Tuning a minibinder against a phage T4 protein

The site on this target, the uncharacterized 14.6 kDa protein from the mobD-ri intergenic region of phage T4, mixes nonpolar helix surfaces, charged side chains and a loop with exposed backbone. A binder has to cover that patchwork while compensating the polar groups for the water it displaces.

Target sequence: MKFSDFSQSGKPSKADEYLGLLMAAQAYFHSAHFETKSYARHKAYDFIFSELPDLIDKFGEQYLGYSGRKYTPSIPDASKLPTDTIKMIDRILDQSNSIYKEMPPAIQSTIDDITGMFYQSKYLLSLE

Starting minibinder, 93 residues: SRERAMALFLDGVRDSLDAYEEAIDEYADFPGLGEAIDALRPKIAALRAFLSSRRRTRRRFRRLRRRFRRAWQRFLLLLFLYQRRRAEEDDDD

Computed backbone of the complex, before any changes:
């Protein structure tokens, strides 16, 4: 059996899928930020879009460093994402919860920062 | 030591660059993304060259990372918009 047979194949891990979902969220809320006619929503989407790049980098660097895994591309198709931004946030929170217990405390702390930002975002989106 | 801490940080950044390159390769044959991907590859290469350089500064790292982030954000937005538009065209029959 050749080494290439072991090195070239892999299903995305749940963490690969989470990282891909966060990358999709960056574009999703960027688009929502420009599309909305609500000033309050405009500001809430700006908060999400501004906070995400550092959180994505931190999680990705921590997870890849921790696991030793090669990232398997898993950015979800934009047409399959919820059109409602609260449902999109809830999907991200569900994915955060799905991987949480498997991660070491340092990465759990980063997931806590991500979920905390999205909980704050839901509050901001509840305002008029 | 400071040198060992820096080496571990740079290894983490290098691993993440490999991840970003794998992601853009997944979408290399999507129509309309060629320019965005072409813009990303030299920025990834510039960061790799920086990571191998003996003369690294925080100012240069921040500039290279910022340029990469802008190109990456544009790629993600174009991918998002392409996928939404394509789904709309399929629905229009």

All structures and binding changes here were predicted by a computational model, not observed. Each round mutated the best design so far, beginning with a binder that met the target through helices 1 and 3. Mutations always refer to the binder.

Round 1 tried R69M, which was predicted to be deleterious. The arginine, on helix 3, had rested against target P53 and formed salt bridges with target D54 and D57. Methionine gave these up for target M23, and the binder shifted. A neutral side chain was probably a poor exchange beside two carboxylates.

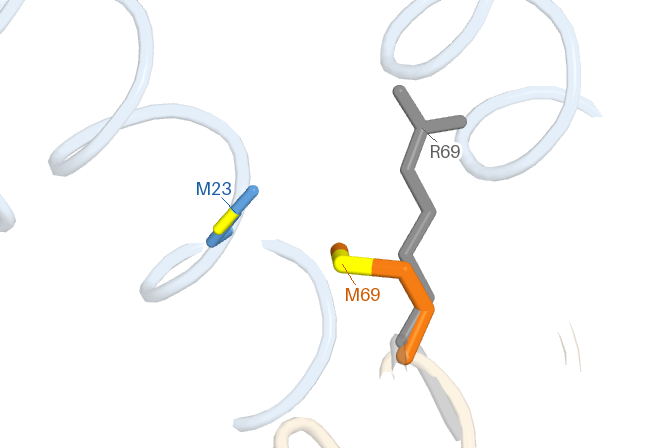
R69M near target M23, with the old binder overlaid on the new pose, the old side chain gray, the new one orange and target residues blue. Throughout, dashed lines are the polar contacts of just the one model drawn; the text follows the consensus of the predictions, so the two can differ.

Round 2, L76M on helix 3, was predicted to be neutral. Leucine had touched target M23 and Q26, whereas methionine touched M23 and I75. One hydrophobic side chain apparently stood in for another, and leucine stayed.

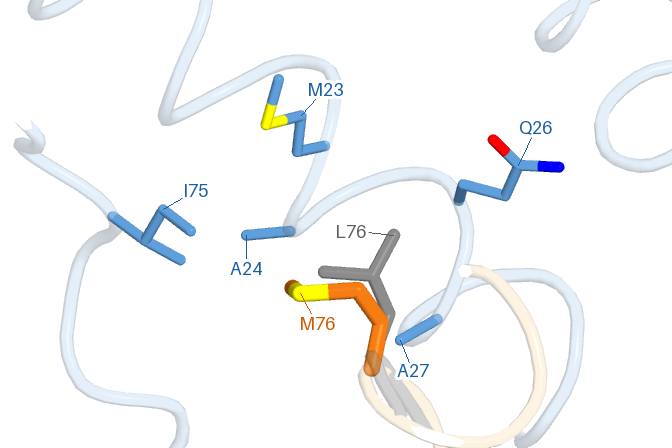
L76M with target M23, Q26 and I75.

In round 3, K43A+L77F ranked worse. Position 43, on helix 2, had no stable target contact in either form. On helix 3, phenylalanine extended leucine's contact with target S31 to A27 and H30, but the pose moved and binder Y20 lost target M23 and D57. The ring may have been too bulky, although neither mutation was tested alone.

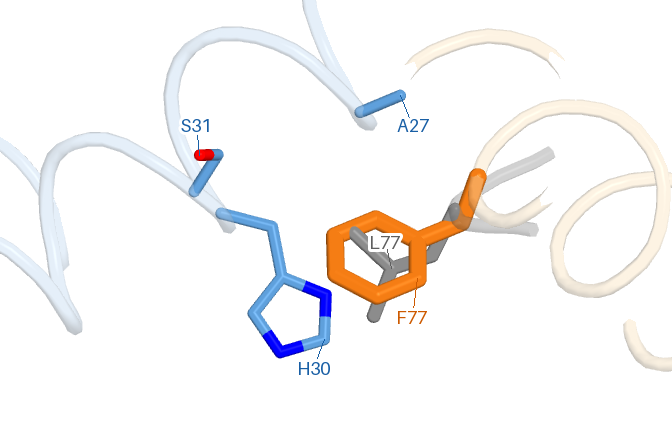
L77F with target A27, H30 and S31.

Round 4 introduced S16Y on helix 1 and scored level with the starting design. Serine had only grazed target E61 and L64. Tyrosine lay against both, reached target L19, M23 and G60, and hydrogen-bonded to D57, while binder R65 lost its salt bridge to that aspartate. Gains and losses may have cancelled, and the mutation was dropped.

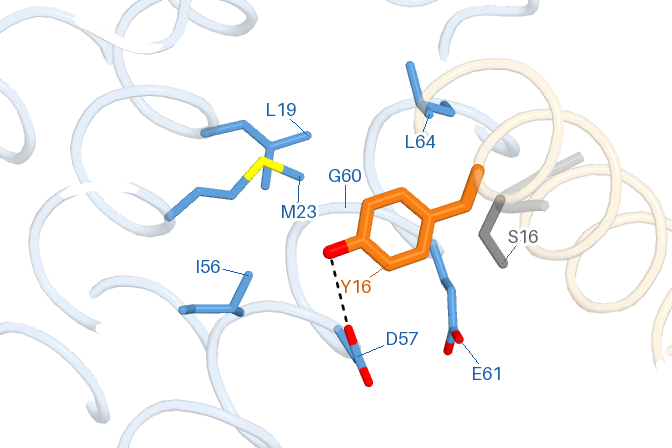
S16Y with target L19, M23, D57, G60, E61 and L64.

Round 5 tested Q83F, which was predicted to be tolerated, without benefit. Both side chains, late in helix 3, sat against target D77 and A78, but the ring could not reproduce glutamine's hydrogen bond to the A78 backbone. Extra nonpolar surface perhaps made up the difference. Glutamine was retained.

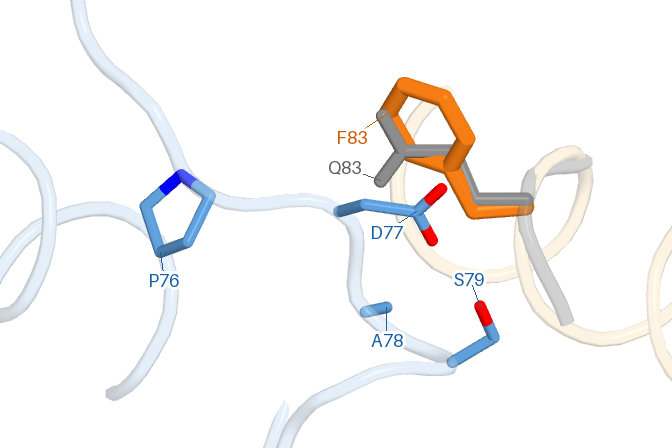
Q83F with target P76, D77, A78 and S79.

Round 6, Q73N, ranked about the same as the start and was not kept. Shortening this helix 3 amide exchanged contact with target F49 for a hydrogen bond to target Q26, seemingly an even trade.

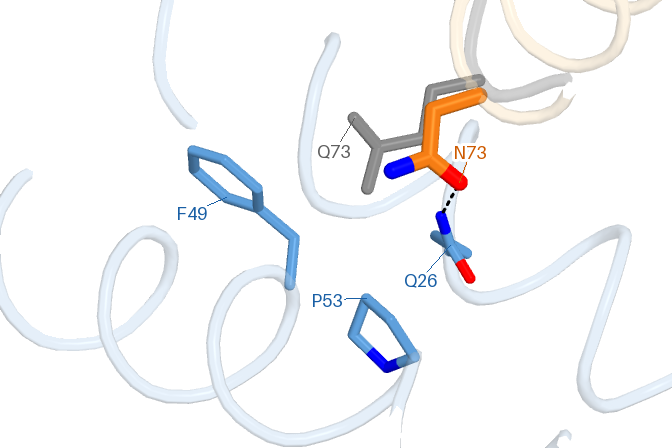
Q73N with target Q26, F49 and P53.

Round 7 combined A23I+R69L and scored far below the starting design. No reliable binding pose emerged, so there were no new contacts to interpret. Binder A23, on helix 1, had just brushed target Y71 and P73, and isoleucine may have crowded that loop. Leucine removed the charge that paired with target D54 and D57, a likely cost given round 1, but the damage could not be apportioned.

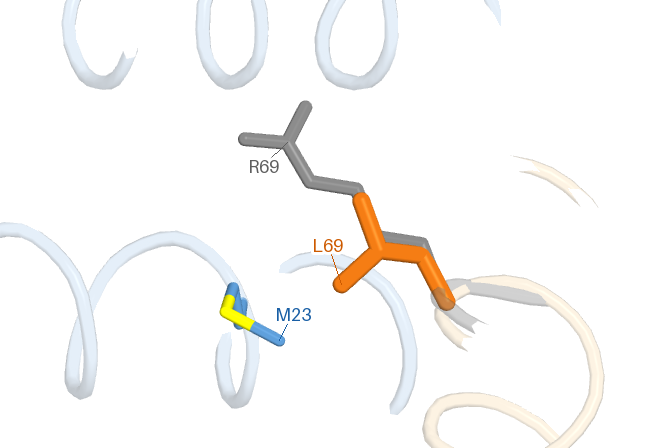
R69L near target M23, with the old binder overlaid on the new pose.

In round 8, A19G ranked slightly better. The helix 1 alanine had leaned on target Y71, whereas glycine only skimmed T72. Elsewhere, binder F9 gained target E61 and binder Y20 lost its hydrogen bond to target D57. Glycine usually costs helix stability, and the contacts did not clearly explain this small gain. The A19G variant became the best design so far.

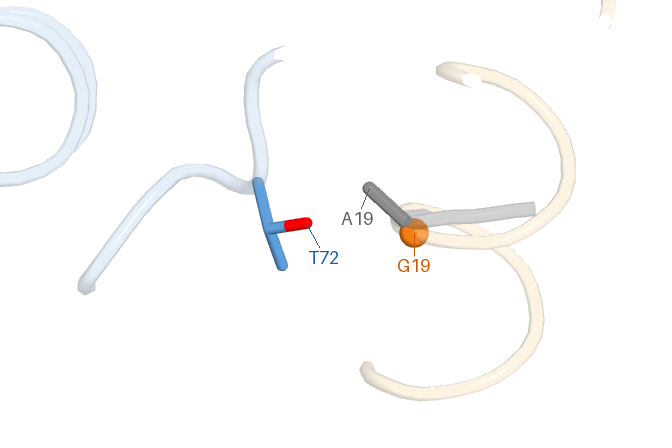
A19G near target T72, with the old binder overlaid on the new pose.

Round 9 tried L77T+F80V, which was predicted to be severely damaging. On helix 3, leucine had covered target H30 and S31, and phenylalanine had nestled among target A27, Y28, S31 and A78. The mutant could not be placed with confidence. Both replacements were smaller and beta-branched, so they plausibly left this surface unfilled and weakened the helix too.

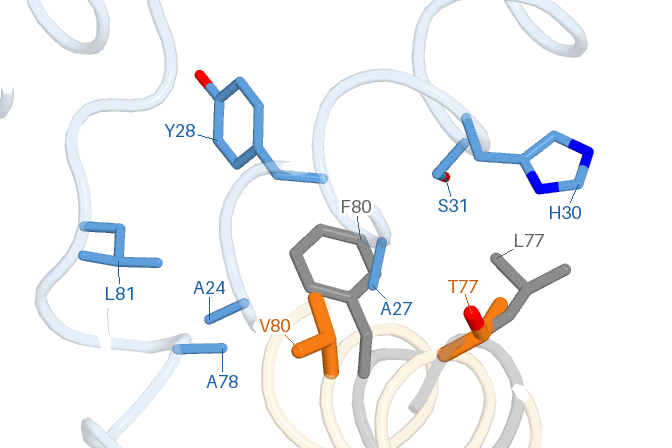
L77T+F80V with target A27, Y28, H30, S31 and A78.

Round 10 brought D15N+E26Q, both on helix 1, and scored far above the best design so far. Aspartate had simply rested against target K70. Asparagine kept that contact and hydrogen-bonded to the backbone of target L64 and R69, while its own backbone bonded to that of target Y71. An amide can donate hydrogen bonds to backbone carbonyls, which a carboxylate cannot, and this may have seated the helix against the loop. Position 26 went from no stable contact to a faint one with target P73. The round did not separate the two effects, and both mutations were carried forward.

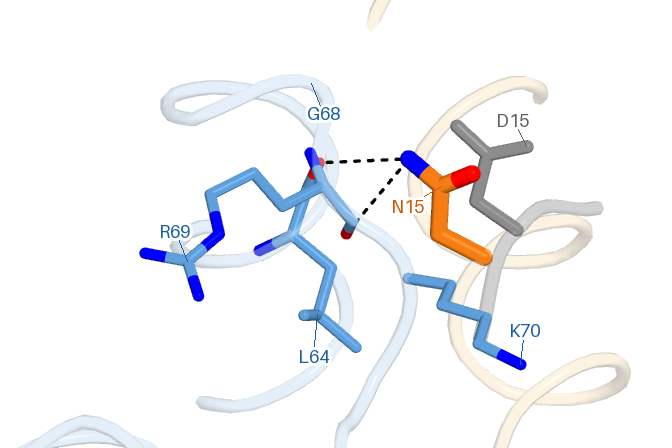
D15N with target L64, G68, R69 and K70, the old binder overlaid on the new pose.

In round 11, N15Y+G19I was predicted to be neutral. Tyrosine gave up asparagine's hydrogen bonds and lay against target L64 and G65. Isoleucine reached target L19, G60, L64 and Y71, where glycine had made almost no contact. Nonpolar packing may have replaced the lost polar interactions, suggesting another way to hold this region. The pair was not adopted.

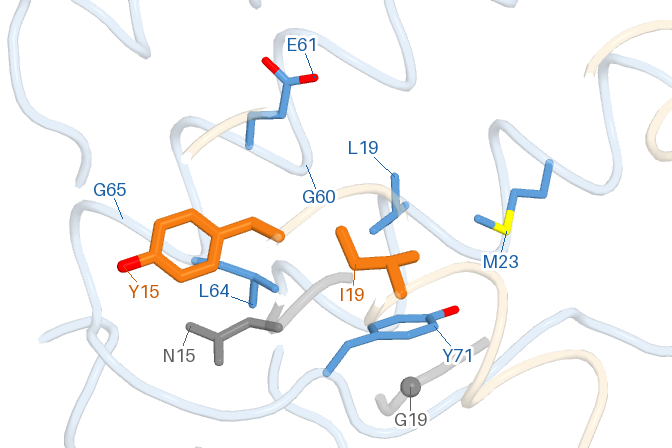
N15Y+G19I with target L19, G60, L64, G65 and Y71.

Round 12, Y20F on helix 1, underperformed in silico. Both rings contacted target M23 and Y71, so the contacts left the result unexplained, though the only chemical difference was the hydroxyl.

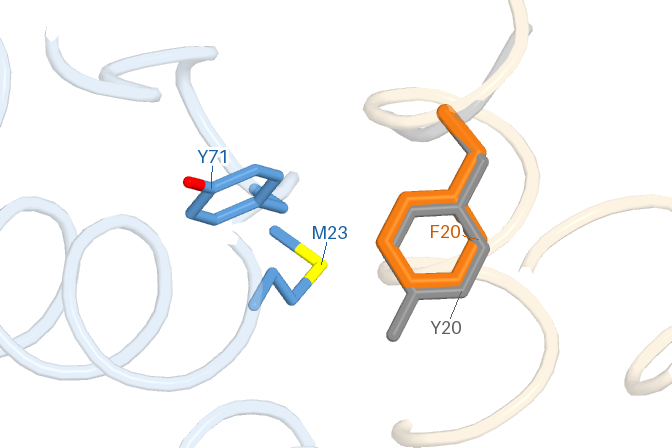
Y20F with target M23 and Y71.

Round 13 tested N15D+Q73Y and ranked worse. Tyrosine broadened position 73's contact from target Q26 to include M23, P53 and I56. Aspartate, however, kept only target K70 and lost the backbone hydrogen bonds, and binder E22 lost its salt bridge to that lysine. Losses along the loop probably outweighed any added packing.

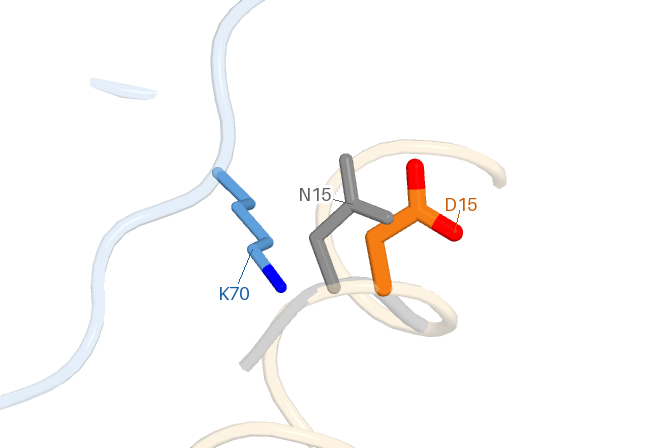
N15D near target K70, with the old binder overlaid on the new pose.

Round 14 made N15D alone, which was predicted to be deleterious. The hydrogen bonds to target L64, R69 and Y71 vanished, leaving only glancing contacts with target S4, R69 and K70. Because binder Q26 was still present, this isolated a contribution from the asparagine, without showing that it accounted for the whole gain in round 10.

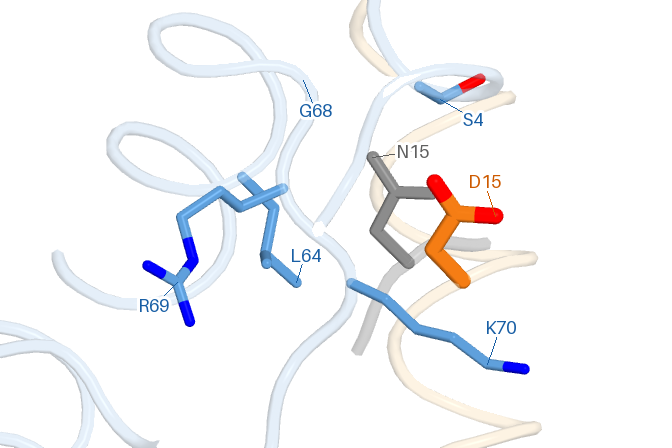
N15D with target S4, L64, R69 and K70.

In round 15, G19S+A87R scored below the best design so far. Both positions had previously made only light contact. Serine now hydrogen-bonded to the backbone of target Y71, and arginine, on helix 3, to that of target S79 and L81. Meanwhile binder N15 lost its bonds to target L64 and R69. The new hydrogen bonds may have come at the expense of more useful ones, though either mutation could have been responsible.

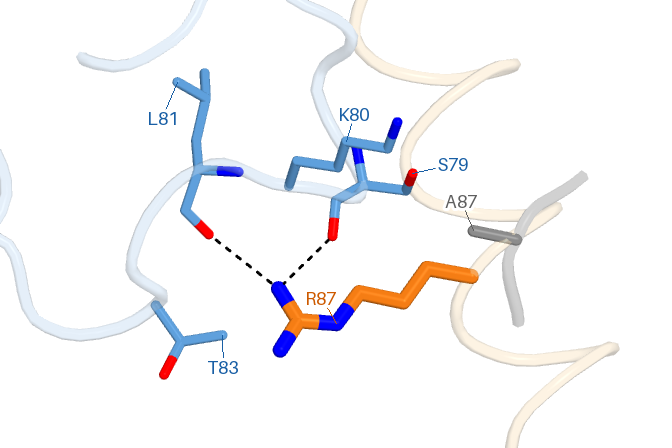
A87R with target S79, K80, L81 and T83.

Round 16 tried D11R+L40V, which was predicted to be beneficial. On helix 1, aspartate had scarcely reached target G65, whereas arginine lay along G65 and G68 and hydrogen-bonded to the G65 backbone. Binder Q26 also settled against target P73. Position 40, on helix 2, had no lasting target contact before or after. A long hydrogen-bond donor reaching exposed backbone offered a plausible explanation, but an indirect effect of valine could not be excluded. Both were kept.

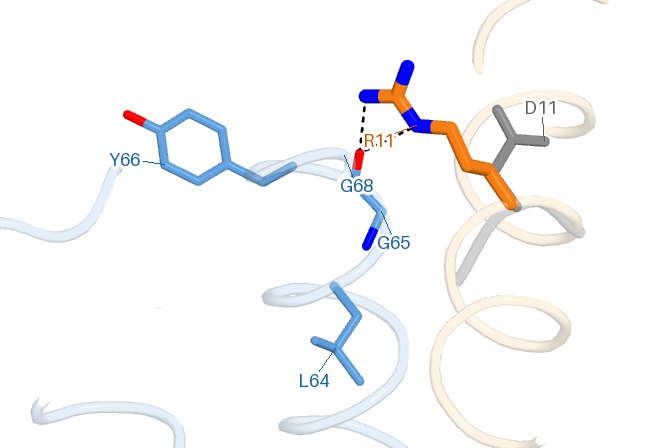
D11R with target L64, G65, Y66 and G68.

The best design overall carried D11R+D15N+A19G+E26Q+L40V. It ranked far better than the start, and its interface was predicted with confidence.

Final sequence: SRERAMALFLRGVRNSLDGYEEAIDQYADFPGLGEAIDAVRPKIAALRAFLSSRRRTRRRFRRLRRRFRRAWQRFLLLLFLYQRRRAEEDDDD

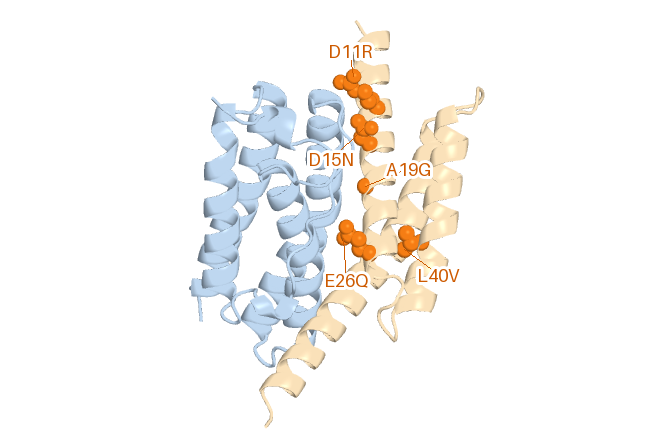
The final complex, with the target pale blue, the binder pale orange and the side chains that differ from the start as orange spheres.

Taken together, the predictions favored a binder that offered hydrogen-bond donors to the target backbone from L64 to Y71. Asparagine at binder position 15 had the clearest support, while arginine at 11 was supported only as part of a pair. Glycine at 19 was slightly preferred to alanine, although isoleucine there was tolerated alongside tyrosine at 15. Position 20 did better with tyrosine than phenylalanine against target M23 and Y71, and binder E22 supplied a negative partner for target K70.

On helix 3, the favored design set binder R65 and R69 against the acidic patch of target D54, D57 and E61. Large nonpolar residues covered the neighboring surface, with binder W72 and L76 on target M23, binder L77 on target H30, and binder F80 among target A27, Y28, S31 and A78. Binder positions 16, 73, 76 and 83 each accepted a substitution without gain. The predictions argued against aspartate at 15, against removing the positive charge at 69, and against shrinking 77 and 80 together. They also gave little reason to add contacts that displaced existing ones.